# Tuning a nanobody against an archaeal ferredoxin

The target is a ferredoxin from Archaea: MASISLGGKKVEVKDGSSIISACEELGIPFSCKDGVCGTCLIKVIKGEDNLSEPNDKEEAFGLSGKKERLACQCKIKKGEVEIESGY

The starting nanobody, numbered sequentially along its chain: QVQLVESGGGVVQPGRSLRLSCAASGSLDSTLLLGWYRQAPGKQRELVASIRMAGGKLNYADSVKGRFTISRDNSKNTMYLQMNSLKPEDTAVYYCYALYDISSNPEKKELEDYWGQGTQVTVSS

Modelled complex:
């Protein structure tokens, strides 16, 4: 089992799974969920290599690197990831 | 609570310009993200232009760079999209978008997003 944490709250996620539901539980806002609107922007504090690679939708939103992601576009490969709201 | 109302859409010939306006009922000073999005028939909604308030970061879709300009006037609580050199592929419903911090507590953010109802832009000869 992998996990996502924000502000000391931790949610378990099955390895290889989408992080949408866990991020919603942690208070990350979602609207479109298909990588367009940017509502689900997160900052990755630790564990950025445990998330799936950045994709073309994230690039189109103007993101680069692994520290700013669209949560709706991420899967967690394994391990622990710590995040903040991107806003 | 916040309402966004687009205006300025219409039917124009290729090569012409339009300016879209998005009037907000809430102060733009409380926004974290402002944007214009569009959706053509049978296609997914796509980003056109956005402003991330932290650092004033602008982003444009590759298909509109150099032709479109996003801006805002906080004294009027209005965001704009200047669309120059319009092409038939720009035909879409254009939506304004705003992400607000609605918290009264300065230590905690309470994020809420709002979409306008859309304004049609049609570019055809």
């Amino acid at each position: 089992m992998a996990s996502i944490s924000l502000g000391g709250k931790k949610v378990e996620v099955k390895d290889g799974s989408s992080i949408i539901s866990a991020c919603e539980e942690l208070g990350i806002p979602f609207s479109c969920k298909d990588g367009v609107c940017g509502t689900c922007l997160i900052k990755v504090i630790k564990g950025e290599d445990n998330l799936s690679e950045p994709n073309d939708k994230e690039e189109a939103f103007g993101l680069s690197g692994k520290k700013e992601r669209l949560a709706c576009q991420c899967k967690i490969k394994k391990g622990e990831v710590e995040i903040e709201s991107g806003y | 609570q916040v309402q966004l109302v687009e205006s300025g859409g219409g039917v124009v010939q290729p090569g012409r310009s339009l300016r879209l306006s998005c009037a907000a009922s809430g102060s733009l000073d409380s926004t974290l993200l402002l944007g214009w999005y569009r959706q053509a028939p049978g296609k997914q909604r796509e980003l056109v232009a956005s402003i991330r308030m932290a650092g004033g970061k602008l982003n444009y879709a590759d298909s509109v760079k150099g032709r479109f300009t996003i801006s805002r006037d906080n004294s009027k609580n209005t965001m704009y999209l200047q669309m120059n050199s319009l092409k038939p592929e720009d035909t879409a419903v254009y939506y304004c978008y705003a992400l607000y911090d609605i918290s009264s507590n300065p230590e905690k953010k309470e994020l809420e997003d709002y979409w306008g109802q859309g304004t049609q832009v049609t570019v055809s000869s």

Every structure here is modelled, and every binding outcome is a prediction drawn from scoring that model, not a measurement.

## Trial 1: L32F

With L32F, predicted affinity falls sharply. In the starting design, which serves as the template, this CDR1 leucine rests against target Y87. The variant cannot be placed reliably on the target, so a poor fit for the rigid ring is only an inference.

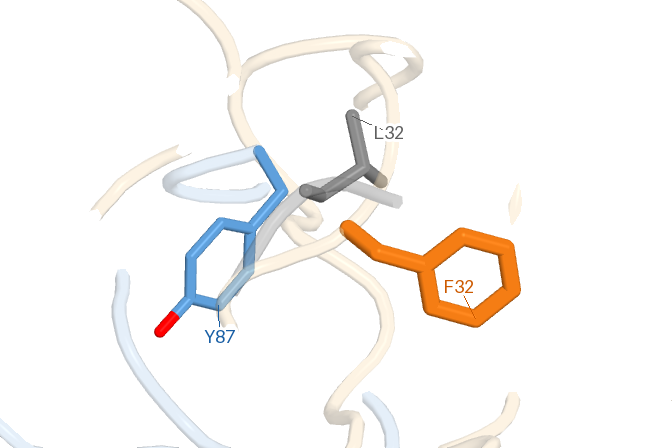
L32F is overlaid on the earlier pose beside target Y87, with the old side chain gray, the new one orange and the target blue. Throughout, dashed lines are the polar contacts of just the one model drawn; the text counts only contacts that most of the models share.

## Trial 2: L58I

L58I is predicted to be harmless but brings no gain. Neither isomer makes lasting contact with the target from this CDR2 position, and the template stays.

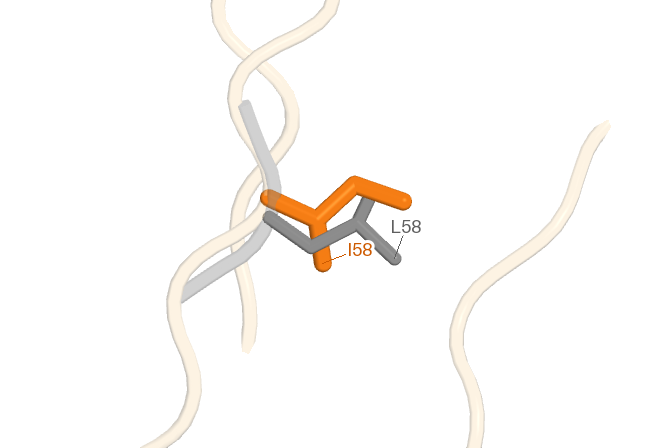
L58I, with no target residue close enough to draw.

## Trial 3: E107S

Predicted affinity holds steady with E107S. Neither glutamate nor serine engages the target here in CDR3. Binder D113 loses its packing against target T39 at no apparent cost.

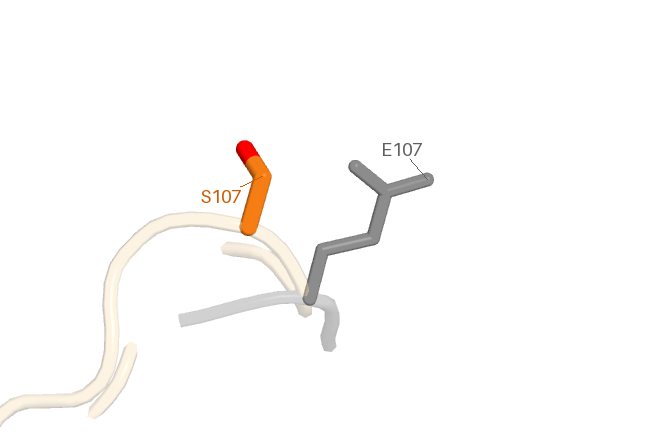
E107S, with the old binder overlaid on the new pose and no target residue nearby.

## Trial 4: L33K

L33K is predicted to weaken binding. The CDR1 leucine lies against target F61 and Y87; lysine keeps those contacts and adds a hydrogen bond to the backbone of target C37. Partly burying a charge may cost more than that bond repays, and binder K109 and D113 also lose packing.

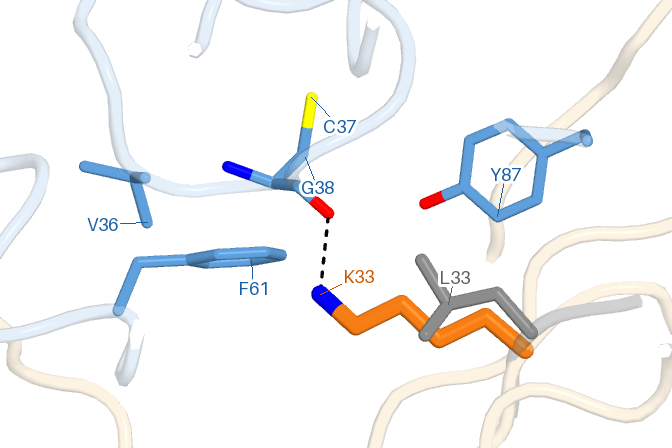
L33K among target V36, C37, G38, F61 and Y87.

## Trial 5: P106Y

P106Y leaves predicted binding about the same. Neither residue holds onto the target from this CDR3 site. Elsewhere, binder Y97 gains packing on target C37, while binder D113 and W115 give up contacts with target T39 and S31.

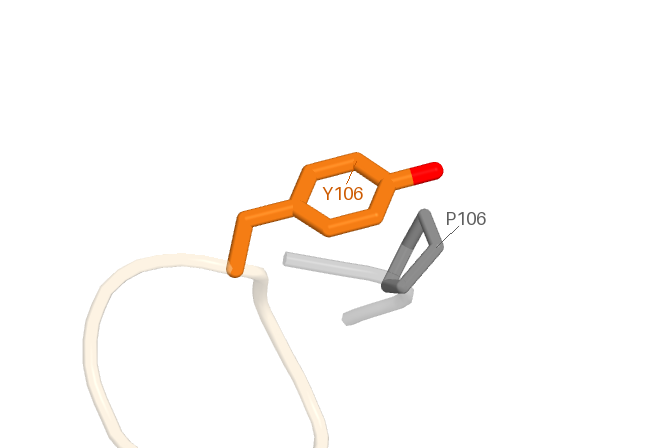
P106Y, with the old binder superposed on the new pose and no target residue in range.

## Trial 6: L33P

L33P is predicted to be harmful. The leucine that meets target F61 and Y87 is gone, and no dependable pose emerges. Proline has less reach and restricts the backbone, either of which could be responsible.

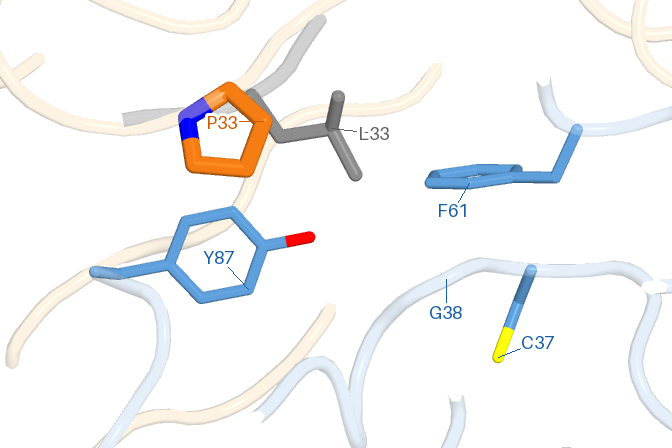
L33P near target C37, G38, F61 and Y87.

## Trial 7: N105D+E110I

By the score, N105D+E110I is level with the template. Both CDR3 positions lack stable target contacts before and after, which may explain why moving a negative charge matters so little.

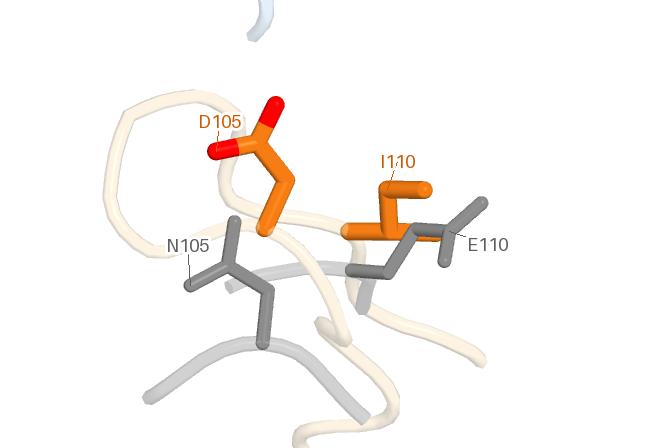
N105D+E110I, with the old binder laid over the new pose and no target residue nearby.

## Trial 8: L33Y+Y97E

L33Y+Y97E is predicted to be neutral. The new tyrosine still meets target F61 and Y87, and E97 in CDR3 preserves the hydrogen bond to target T39. Binder Y37 loses its bond to the backbone of target C37. Both mutations may be tolerated, or their effects may cancel.

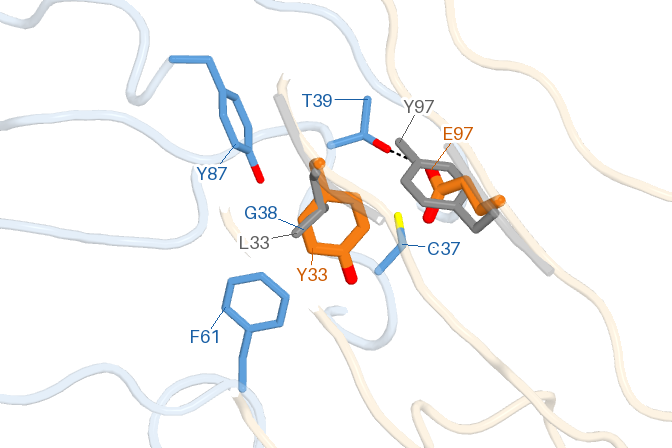
L33Y+Y97E with target C37, G38, T39, F61 and Y87.

## Trial 9: N59K+K109W

N59K+K109W is predicted to weaken binding greatly. In the template, N59 in CDR2 hydrogen-bonds to the backbone of target A60 and F61, while K109 in CDR3 lies along target Y87 and bonds to its backbone. Losing these polar anchors is a plausible cause, but the variant has no trustworthy pose and neither mutation is isolated.

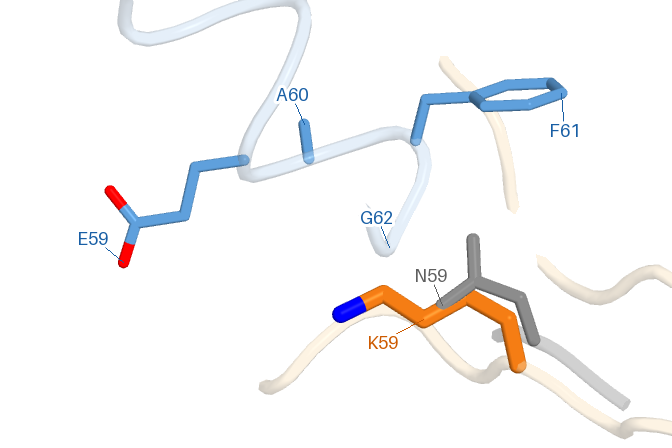
N59K beside target E59, A60, F61 and G62.

## Trial 10: D101N

D101N makes little difference to predicted affinity. It removes a charge from a CDR3 position that has no persistent target contact in either form. The starting design remains the template.

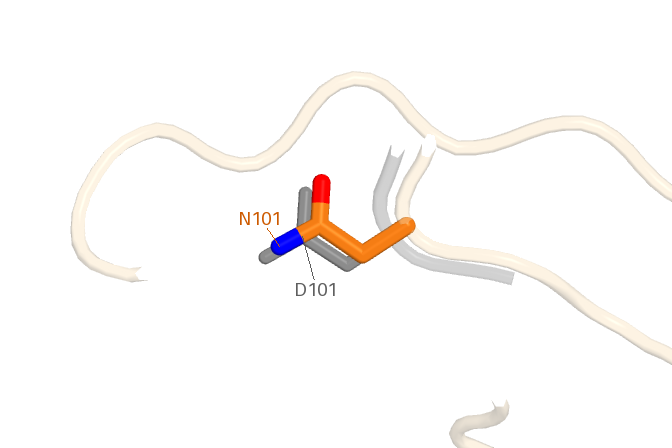
D101N, with no target residue near enough to show.

## Trial 11: L32W+L111Y

L32W+L111Y is inferior by the score. W32 still touches target Y87, but Y111 in CDR3 lets go of that ring and keeps only target P29. Binder L33, N59 and K109 lose contacts too, suggesting that the larger rings disturb the fit. The penalty is smaller than for L32F alone, so bulk at position 32 cannot be the whole story.

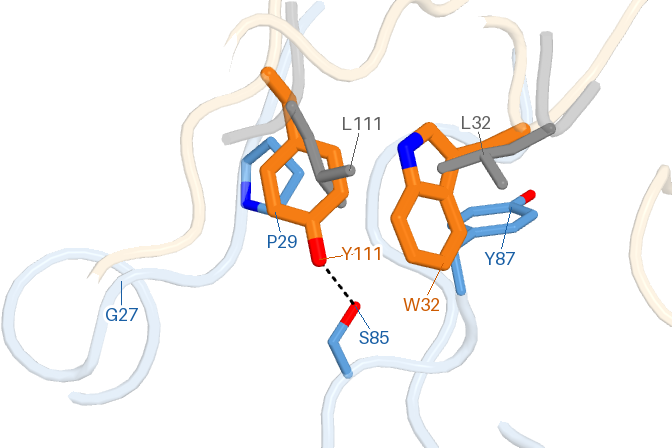
L32W+L111Y with target G27, P29, S85 and Y87.

## Trial 12: L33F+K57R

Predicted affinity rises with L33F+K57R, and this variant becomes the template. F33 packs against target F61, giving up leucine's contact with target Y87. In CDR2, R57 forms a salt bridge with target E68, where lysine had no regular partner.

Aromatic packing and charge pairing could each help, and this trial cannot separate them. Neighbours adjust as well: binder Y97 and L99 gain packing on target C37 and T39, respectively, while binder W115 loses its bond to target S31.

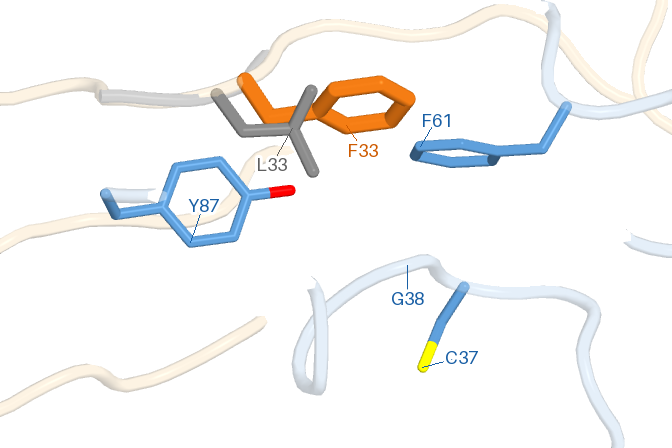
L33F with target C37, G38, F61 and Y87.

## Trial 13: R52H+L99W

R52H+L99W is predicted to be very harmful. In the template, R52 in CDR2 pairs with target E68, and L99 in CDR3 sits against target T39 and Y87. Histidine is shorter than arginine and mostly uncharged, and tryptophan may be too large for its site. With the variant's pose uncertain, both explanations remain tentative.

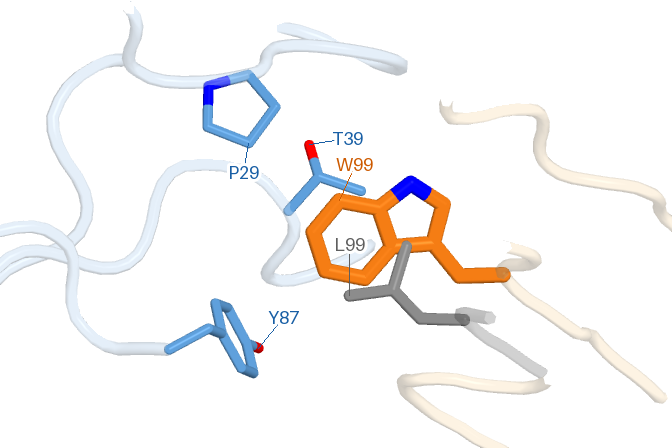
L99W near target P29, T39 and Y87.

## Trial 14: F33I+K109F

With F33I+K109F, predicted affinity falls. I33 touches target G38 and Y87 as well as F61, whereas F109 trades lysine's hold on target Y87 for packing against target S85. A phenylalanine side chain cannot donate the lost hydrogen bond, though removing the ring at position 33 may also matter.

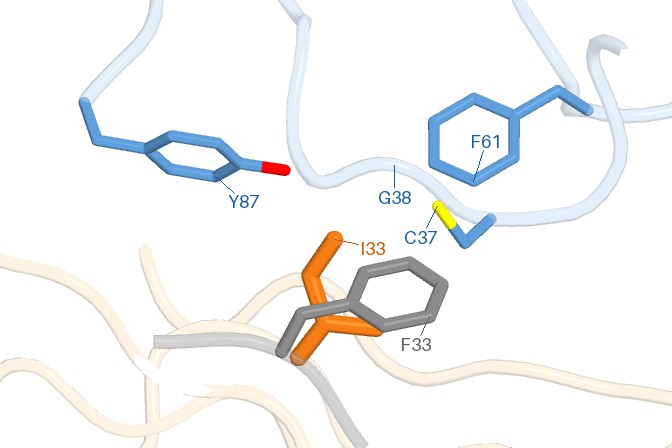
F33I among target C37, G38, F61 and Y87.

## Trial 15: F33V+L99K

F33V+L99K is far inferior by the score. The small V33 meets target Y87 instead of F61. K99 stays against target Y87 but replaces packing on target T39 with a hydrogen bond. The pose shifts, and binder Y97 and D113 lose hydrogen bonds, suggesting that the original nonpolar pair helps seat the binder.

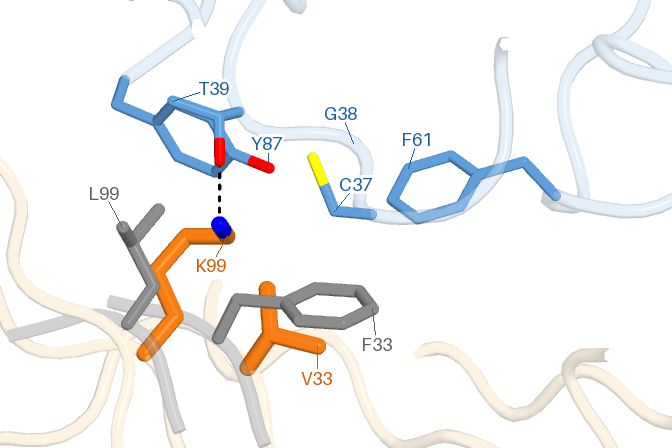
F33V+L99K with target C37, G38, T39, F61 and Y87.

## Trial 16: F33L+P106S

F33L+P106S is predicted to weaken binding. Leucine again spans target F61 and Y87, while binder Y97 and L99 lose the packing gained in trial 12. Position 106 stays clear of the target and tolerated tyrosine earlier, so losing F33 is the likelier cause, although it is not tested alone.

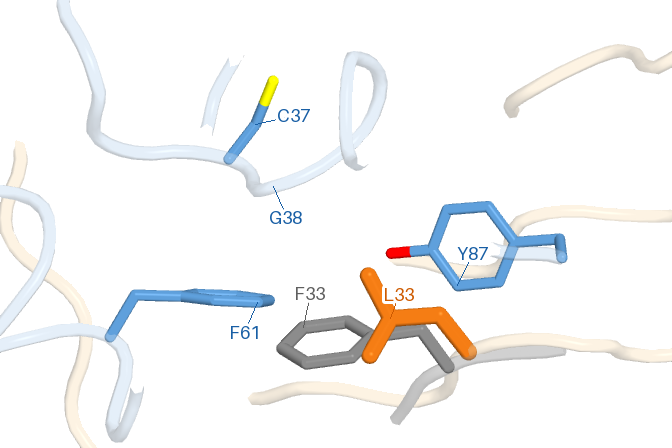
F33L beside target C37, G38, F61 and Y87.

## Trial 17: L99I

L99I is predicted to strengthen binding greatly and joins the template. Isoleucine meets target T39 and Y87, just as leucine does. Binder D113 regains packing on target T39, and binder Y97 loses its hydrogen bond to that residue. Branching nearer the backbone may give a snugger fit, but the contacts alone do not explain so large a gain.

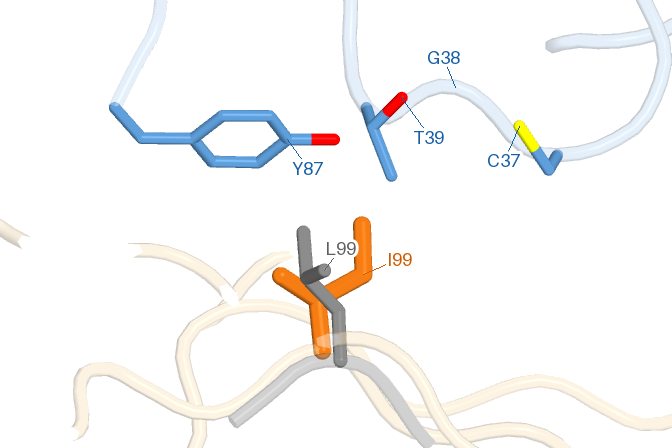
L99I with target C37, G38, T39 and Y87.

## Trial 18: Y97I

Predicted affinity falls steeply with Y97I. The template's tyrosine now lies against target C37 and hydrogen-bonds to its backbone, whereas isoleucine only grazes it. The site probably needs a longer side chain with a polar tip, which also fits the neutral result with glutamate in trial 8.

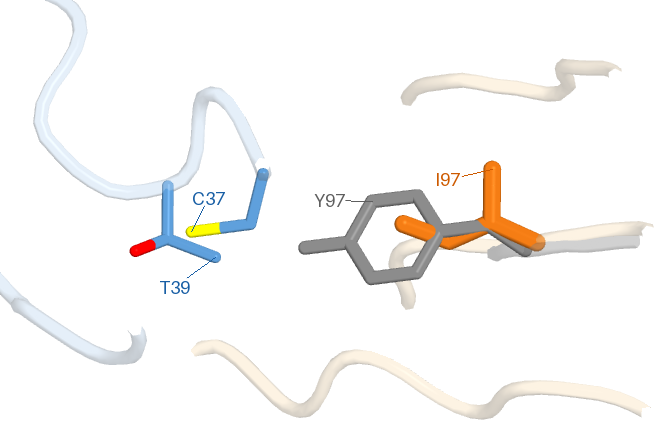
Y97I next to target C37 and T39.

## What the target favors

The best design carries L33F+K57R+L99I and is predicted to bind far better than the start: QVQLVESGGGVVQPGRSLRLSCAASGSLDSTLFLGWYRQAPGKQRELVASIRMAGGRLNYADSVKGRFTISRDNSKNTMYLQMNSLKPEDTAVYYCYAIYDISSNPEKKELEDYWGQGTQVTVSS

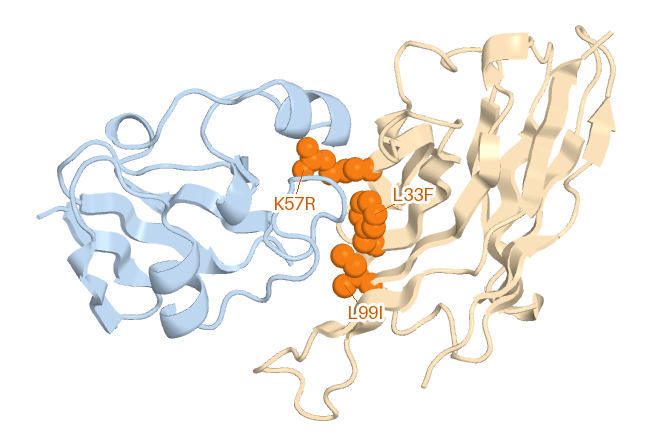
The final complex, with the target pale blue, the binder pale orange and the side chains of L33F+K57R+L99I as orange spheres.

The predictions favor well-fitted nonpolar side chains around the target's aromatic rings. Binder F33 and framework L47 cover target F61, while the aliphatic L32, I99 and L111 of the binder gather around target Y87. Isoleucine at 99 is the only gain traced to a single mutation; support for F33 and R57 comes from paired changes.

Around this core, the models favor polar groups that reach a partner. Binder R52 and R57 pair with target E68, and binder D113 bonds to target S31. Binder Y37, N59, Y97 and K109 hydrogen-bond to the target backbone at V36, A60, C37 and Y87, respectively.

In the binder, the predictions argue against phenylalanine at 32, lysine or proline at 33, and isoleucine at 97. Paired mutations also cast doubt on tryptophan at 32, bulk or charge at 99, tyrosine at 111, and replacing R52, N59 or K109. The changes tried at 58, 101, 105, 106, 107 and 110 make no lasting target contact and offer no predicted gain.